User: What is the target, and where does the binder sit on it?

Model: It is a DUF2190 family protein from Fibrobacteraceae, possibly a single domain of it. The site is mostly strands and loops, and the binder, an 84-residue minibinder, lays helices 1 and 3 across it. The structures and binding effects are all computed predictions, not measurements.

User: Here is the target: MSIENADFNETVGVPGLIFPLVPHSIESGFLQGTKNSGGGFALFAKKGVPGKVWAEMPTVPDETEGAEEGATVPDPDAYFVGIAARTQFDGLGCEGYGQGDQVNVLKKGRLWVRVLGEVLAGQAAYVNDTNFAITATSSGATAITGGVFKSNAADGQLAELEIA

And the starting binder: SEKLKKAEEMRENFLRGALMNMRDNGEPKAEEIVKELAEAFDEGLEKILKGEPVEVKLKSESEDAKIMKERLKYLLRMVRRKLQ

Predicted complex (target, then binder):
């Protein structure tokens, strides 16, 4: 195909597709729970629990006086560890990450992610505390250390996220 | 009230994020599950305002629905704390 191929449009990337020519650091993690996405979602780890990652904030029982039975709160040992990366081989018939799969954890580098709300190039990146979506909105969100958007995107579109 | 406006913002952010997540996962019933989540949130909020225990149940049983059910339970606990 020539450079005139119409496949180069605003949705050319996919969630979790890395920019391979941008320097990157990728680690393997053992995905806990169930996930079928091909990438582009926030990952969490627990202090003292090497090699395991979660696609949602891990929780522990709520020990607060008056808490309802079965109530949970974020695990105080949990922390954002990176973004699930899709490698070039994920598109060759792979369905994404399932329970017990090793997931590619992008610690540093640039990749496509779907965003909640508008983002502009140069804005700092955050993970929303309740839905774990990636956003430029700091309210109710946790900063991705070193995370900066490298493109503009409207709500629900793909943006380039770089973690330095 | 100001607190109820914040609860509504939390609701909308949650539902939009859940829809985006499930669509990216290839969940064929993402819109149906989001509708169930919206109804369950509204029932949960009503229970919180009455001081009653919250129970979340979804008709959908897919892996995405199970995940979002747990996230909704967490969200409703945060809403209760903010309304106190």
């Amino acid at each position: 195909m020539s450079i005139e191929n119409a496949d180069f449009n605003e949705t050319v990337g996919v969630p979790g597709l890395i920019f391979p020519l941008v320097p990157h650091s990728i680690e393997s993690g053992f995905l806990q729970g169930t996930k079928n996405s091909g990438g582009g979602f926030a990952l969490f780890a627990k202090k003292g629990v090497p090699g395991k990652v979660w696609a949602e904030m891990p929780t522990v029982p709520d020990e607060t006086e008056g808490a309802e039975e079965g109530a949970t709160v974020p695990d105080p040992d949990a922390y954002f560890v990176g973004i699930a990366a899709r490698t070039q081989f994920d598109g060759l018939g792979c369905e994404g990450y399932g329970q017990g799969d090793q997931v590619n954890v992008l610690k540093k580098g640039r990749l496509w992610v779907r965003v909640l709300g508008e983002v502009l190039a140069g804005q700092a990146a955050y993970v929303n505390d309740t839905n774990f979506a990636i956003t430029a909105t700091s309210s109710g969100a946790t900063a991705i250390t070193g995370g900066v958007f490298k493109s503009n995107a409207a709500d629900g579109q793909l943006a380039e996220l770089e973690i330095a | 009230s100001e607190k109820l406006k914040k609860a509504e913002e939390m609701r909308e952010n949650f539902l939009r994020g859940a829809l985006m997540n499930m669509r990216d996962n290839g969940e064929p019933k993402a819109e149906e599950i989001v509708k169930e989540l919206a109804e369950a949130f509204d029932e949960g909020l009503e229970k919180i305002l009455k001081g009653e225990p919250v129970e979340v149940k979804l008709k959908s049983e897919s892996e995405d629905a199970k995940i979002m059910k747990e996230r909704l339970k967490y969200l409703l606990r945060m809403v209760r704390r903010k309304l106190q």

Every mutation is in the binder. I begin with F14L in helix 1, where the phenylalanine grazes target T130 and N131. Is it predicted to be neutral for binding?

Model: No, it's predicted to be very detrimental, leaving no reliable pose. Such faint contacts don't explain that; the ring may support the binder's own fold. The starting sequence remains the working design.

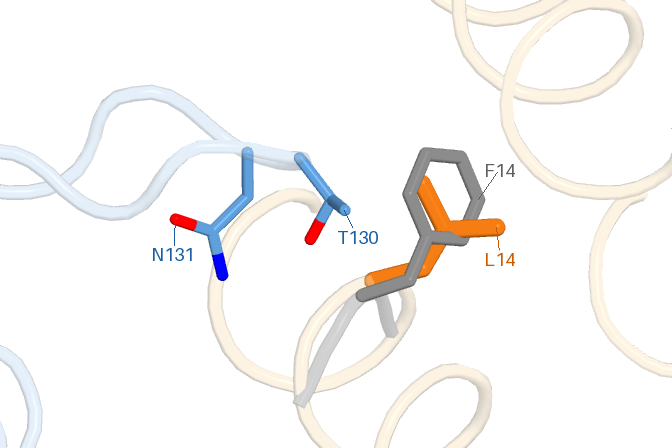
F14L beside target T130 and N131, with the old side chain gray, the new one orange and target residues blue. Each close-up shows one of several predicted models, with close polar atoms joined by dashes; some don't hold up in repeat predictions, and the text doesn't count them.

User: Next is R16Y/N25L, both in helix 1. R16 rests on target L116 and forms a salt bridge with D155, while N25 lies against target S37. Does the predicted binding improve or worsen?

Model: It worsens greatly, and the binder has no dependable placement. Tyrosine cannot supply the charge that pairs with D155, and leucine puts a nonpolar group beside a polar loop. Either could be responsible.

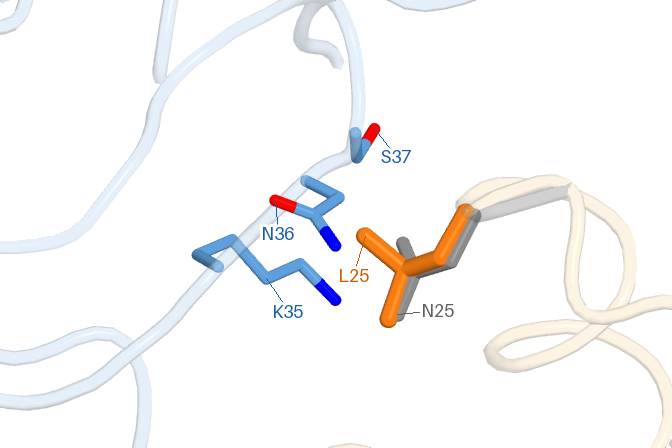
N25L near target K35, N36 and S37.

User: So if I introduce R16W/N25A, replacing the same contacts with target L116, D155 and S37, does predicted binding go down?

Model: Yes, it drops steeply, with no credible complex. Tryptophan offers plenty of surface for L116 but no positive charge. The missing salt bridge is a suspect, though N25 changes too.

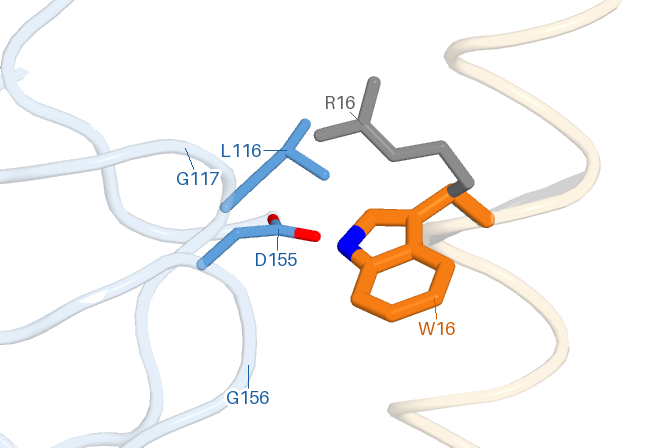
R16W among target L116, G117, D155 and G156.

User: G17, in helix 1, only brushes target L116 and N131. What is the expected outcome of G17N?

Model: Probably much weaker binding, as no convincing pose emerges. Glycine lets a helix approach a surface closely, and an asparagine may be too large or too polar for this gap.

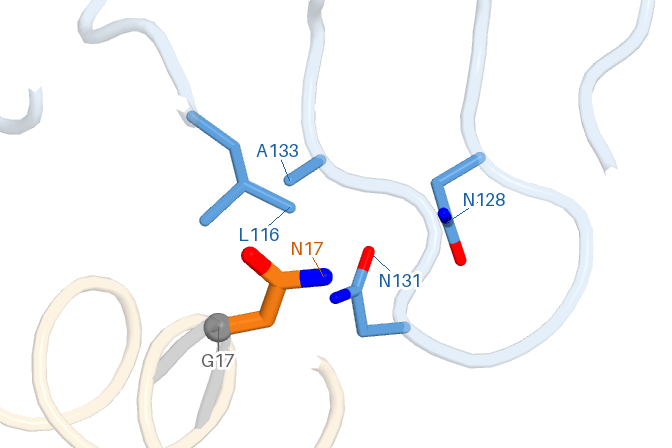
G17N facing target L116, N128, N131 and A133.

User: In helix 1, M20 packs against target R114, L116 and G156. In helix 3, E63 touches target T34. Quick check on the prediction for M20F/E63R: gain, loss, or wash?

Model: A large predicted gain, and this becomes the working design. F20 keeps the methionine's partners and adds target D155, while R63 lies against target N36. Binder N21, D24 and N25 all pick up target F41, although N25 leaves S37 and binder R77 loses its hydrogen bond to target T72.

A flat, rigid ring plausibly covers the shallow patch by G156 better than methionine does. The charge reversal at 63 could also help, so neither mutation can take the credit alone.

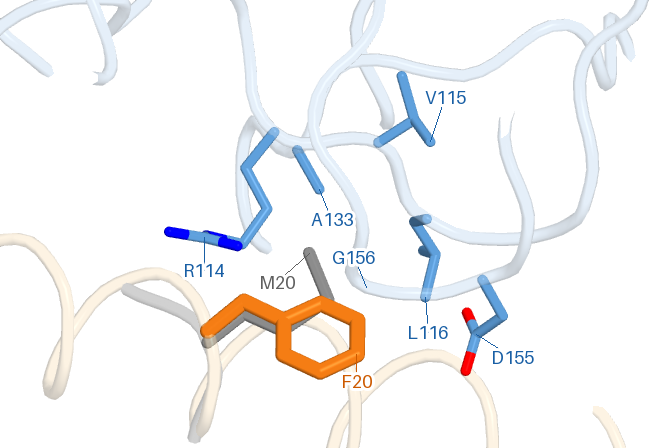
M20F against target R114, V115, L116, A133, D155 and G156.

User: Now F20Y/R77F. F20 covers target R114, L116, D155 and G156, and R77, in helix 3, skims target A71 and T72. Does the modelled complex tighten or loosen?

Model: It loosens drastically in the model, losing any clear pose. Tyrosine's hydroxyl may lack room or a partner, but this step also trades an arginine for a greasy ring, so the cause stays open.

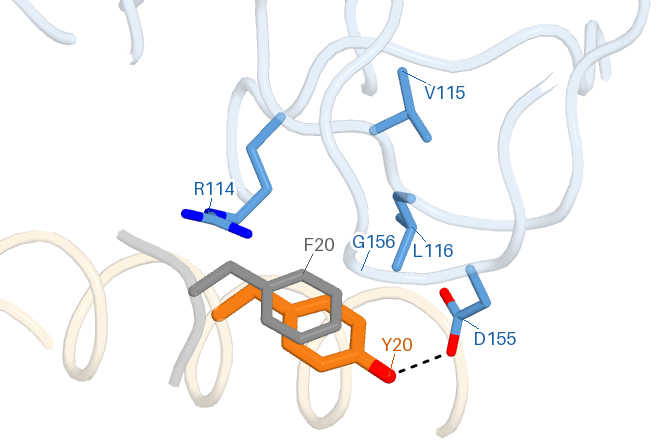
F20Y with target R114, V115, L116, D155 and G156.

User: D24, in helix 1, forms a salt bridge with target R114 and touches F41. N25 contacts target N36 and F41 and hydrogen-bonds to the G38 backbone. Is D24V/N25R predicted to be neutral?

Model: No, it's predicted to be highly detrimental, and the pose becomes uncertain. Valine cannot pair with R114, and arginine is much longer than the asparagine it replaces. The added positive charge near R114 may also be unwelcome.

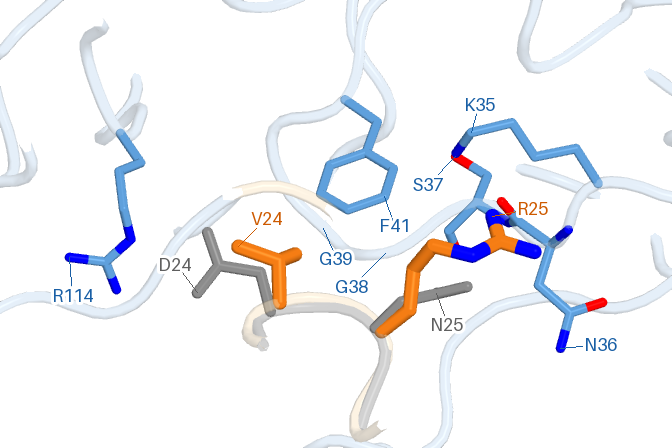
D24V/N25R near target R114, F41 and the loop from K35 to G39.

User: In helix 3, L75 rests on target T130, and R77 has only slight contact with target A71 and T72. Can you tell me whether L75W/R77G improves or worsens predicted binding?

Model: It worsens it severely, and no trustworthy pose remains. Tryptophan could crowd the T130 loop, and glycine tends to destabilize a helix. This step cannot separate the two.

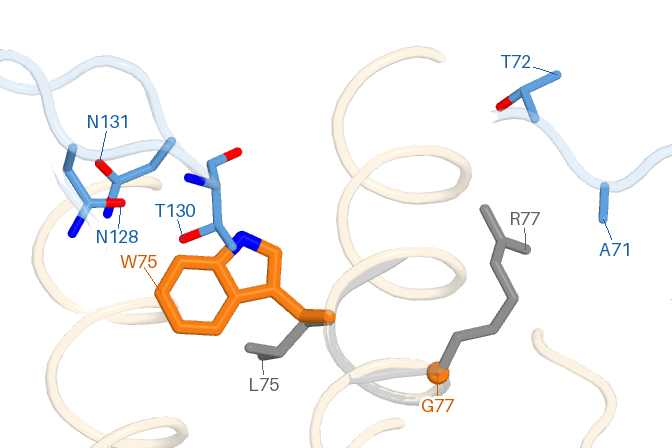
L75W/R77G beside target A71, T72, N128, T130 and N131.

User: D24 meets target R114 and F41, and I67, in helix 3, leans on target K35. If I introduce D24E/I67A, is binding expected to go down?

Model: Yes, the prediction falls sharply, without a settled complex. Glutamate keeps the charge but carries it one carbon farther, which may spoil the salt bridge geometry. Alanine also gives up most of the surface that met K35.

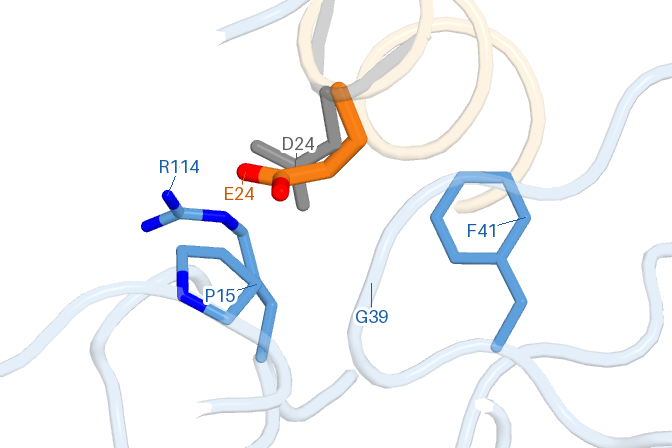
D24E near target P15, G39, F41 and R114.

User: What is the expected outcome of F20Q alone, replacing the ring that sits on target R114, L116, D155 and G156?

Model: Probably greatly diminished binding, with no reliable placement. Glutamine is about as long as the original methionine, which did support a complex, so the likely trouble is its polar tip on a patch that prefers nonpolar cover.

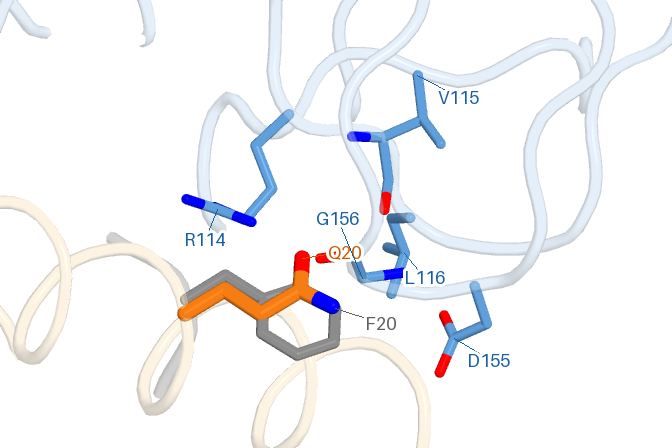
F20Q opposite target R114, V115, L116, D155 and G156.

User: A18, in helix 1, just reaches target N131, and R77 grazes target A71 and T72. Is A18I/R77M a predicted gain, loss, or wash?

Model: A heavy predicted loss, with the binder's position left in doubt. The light contacts say little about why. Branched isoleucine may not fit where alanine does, or the charge at 77 may matter.

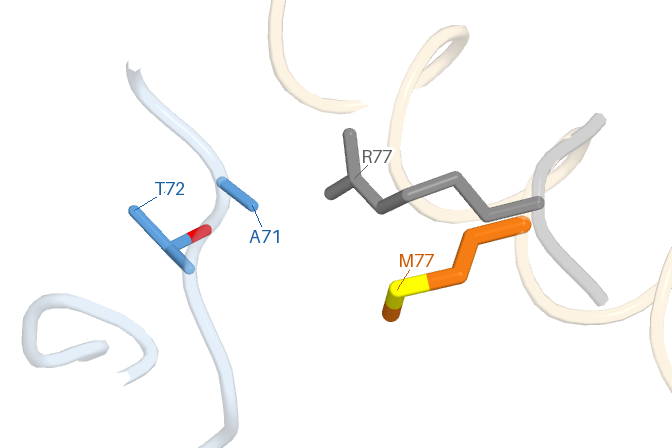
R77M next to target A71 and T72.

User: In the working design, R16 makes a salt bridge with target D155. Does R16F by itself tighten or loosen the modelled complex?

Model: It loosens the modelled complex so much that no clear pose survives. This isolates position 16, and it agrees with the earlier pairs containing tyrosine and tryptophan. An aromatic ring apparently cannot stand in for the charge pairing with D155.

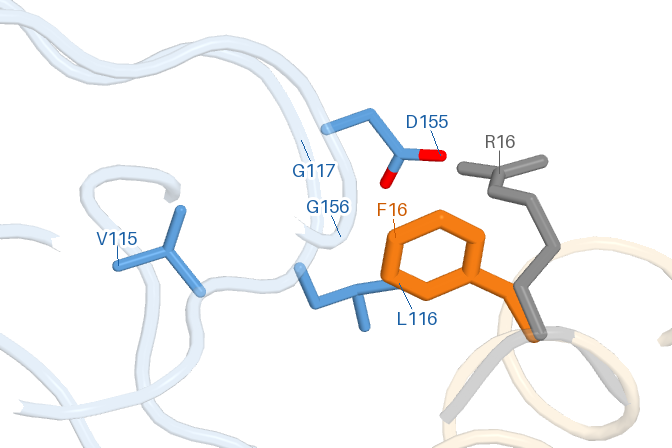
R16F by target V115, L116, G117, D155 and G156.

User: Consider D24E/E55S. D24 contacts target F41 and R114, while E55, in a binder loop, has no consistent target partner. Is the pair predicted to be neutral?

Model: No, it's predicted to be strongly detrimental, yielding no dependable pose. D24E now appears in two losing pairs, and here its companion is off the interface. That points toward aspartate's shorter reach being important, though E55S could affect the fold.

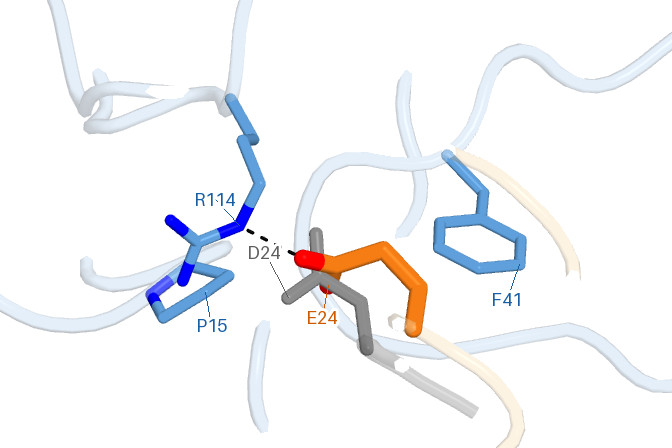
D24E alongside target P15, F41 and R114.

User: G17 lightly touches target L116, N131 and A133. Does G17A improve or worsen predicted binding?

Model: It improves the prediction greatly, and is carried into the working design. A17 packs against target N131, and the pose shifts. Binder N13 gives up its backbone hydrogen bond with N131 and rests on target L116. Binder N21 moves its hydrogen bond from target K35 to N36 and leaves F41, while binder N25 gains a hydrogen bond to target S37.

A methyl group probably fills a small gap that the asparagine tried earlier could not fit. Alanine also favors a helix more than glycine does.

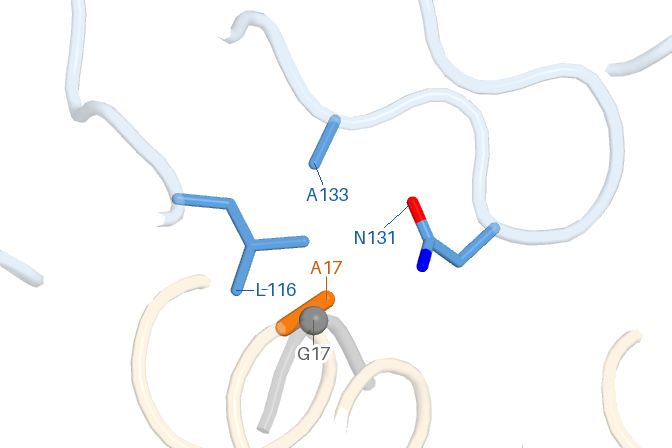
G17A among target L116, N131 and A133.

User: R16 now contacts target L116 as well as D155, and N25 hydrogen-bonds to target S37. If I introduce R16E/N25D, does predicted binding go down?

Model: Yes, it drops a long way, and no credible pose is found. Glutamate would face the like charge of D155, so repulsion is a reasonable explanation. Aspartate at 25 may contribute, since it cannot donate a hydrogen bond as asparagine can.

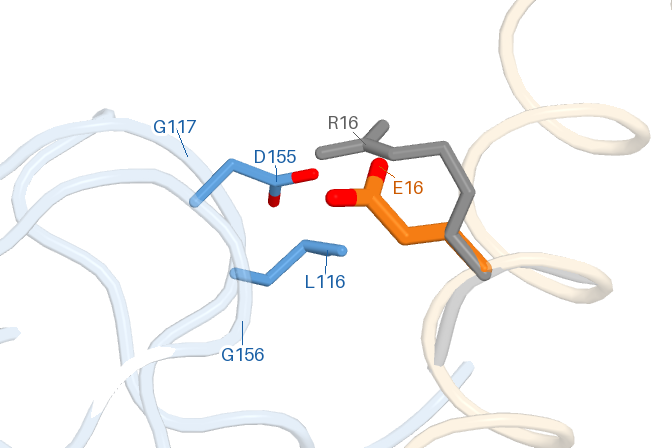
R16E facing target L116, G117, D155 and G156.

User: After the shift, F20 lies on target R114, D155 and G156. What is the expected outcome of F20V?

Model: Probably far weaker binding, with no well-defined complex. Being nonpolar is evidently not enough. Valine is short and branched, and likely cannot span the patch that methionine and phenylalanine reach.

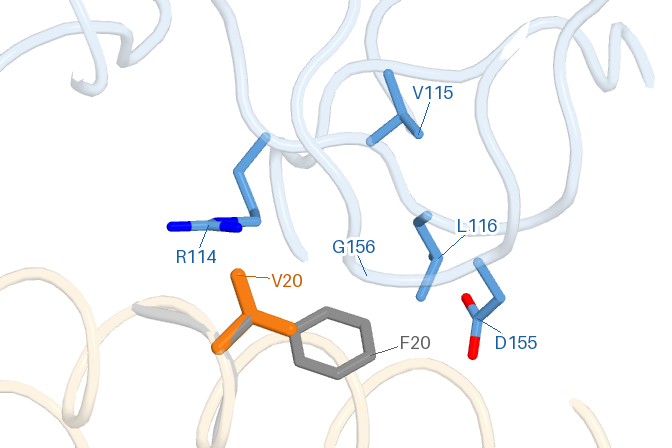
F20V near target R114, V115, L116, D155 and G156.

User: Y74, in helix 3, packs against target M57, T59, P74, T130 and F132, and N25 bonds to target S37. Is N25Q/Y74I a predicted gain, loss, or wash?

Model: A large predicted loss, leaving the pose unresolved. Isoleucine would struggle to cover the broad, partly hydrophobic surface under the tyrosine ring, but the longer side chain at 25 could share the blame.

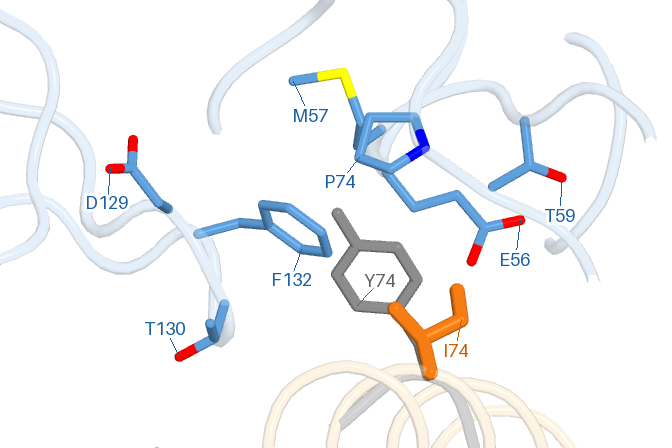
Y74I amid target E56, M57, T59, P74, D129, T130 and F132.

User: N25 has that hydrogen bond to target S37, and R81, in helix 3, only grazes target V73. Does N25Q/R81L tighten or loosen the modelled complex?

Model: It loosens the modelled complex considerably, again without a reliable pose. With N25Q common to two losses and R81 contributing little contact, glutamine may overshoot S37. N25 is never changed alone, though, so that remains an inference.

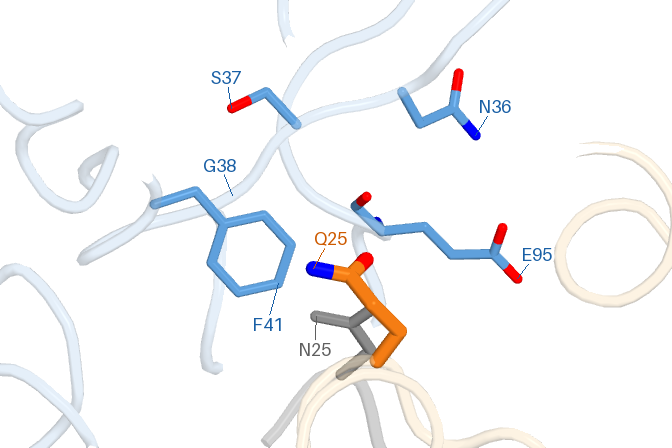
N25Q beside target N36, S37, G38, F41 and E95.

User: Which design comes out best overall?

Model: The one carrying G17A/M20F/E63R. It is predicted to bind far better than the start, and its modelled interface is well defined.

Its sequence is: SEKLKKAEEMRENFLRAALFNMRDNGEPKAEEIVKELAEAFDEGLEKILKGEPVEVKLKSESRDAKIMKERLKYLLRMVRRKLQ

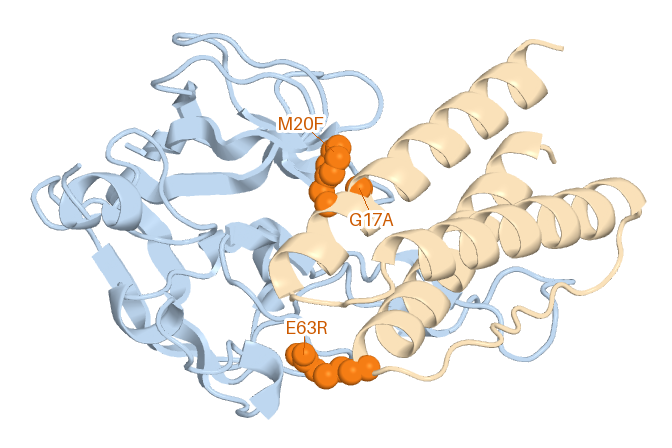
The whole final complex, with the target pale blue, the binder pale orange and the side chains that differ from the start as orange spheres.

User: So what does this target want from a binder?

Model: Along binder helix 1, the predictions favor arginine at 16 to pair with target D155, alanine at 17 against target N131, and phenylalanine at 20 over target R114 and G156. Single mutations support each of these. Aspartate at 24 for target R114 and asparagine at 25 for target S37 also look preferred, though that evidence comes from pairs.

On helix 3, the model has I67 on target T34 and K35, R71 bonding to the target A55 backbone, and the Y74 ring and M78 on target P74 and T130. None is tested alone. R63 arrives with F20 but has no steady contact in the final complex, so its value is uncertain.

The predictions argue against losing the positive charge at 16, placing asparagine at 17, using a polar or short side chain at 20 and, more tentatively, lengthening 24 or 25. They also favor keeping F14, a reminder that a residue with little target contact is not necessarily free to change.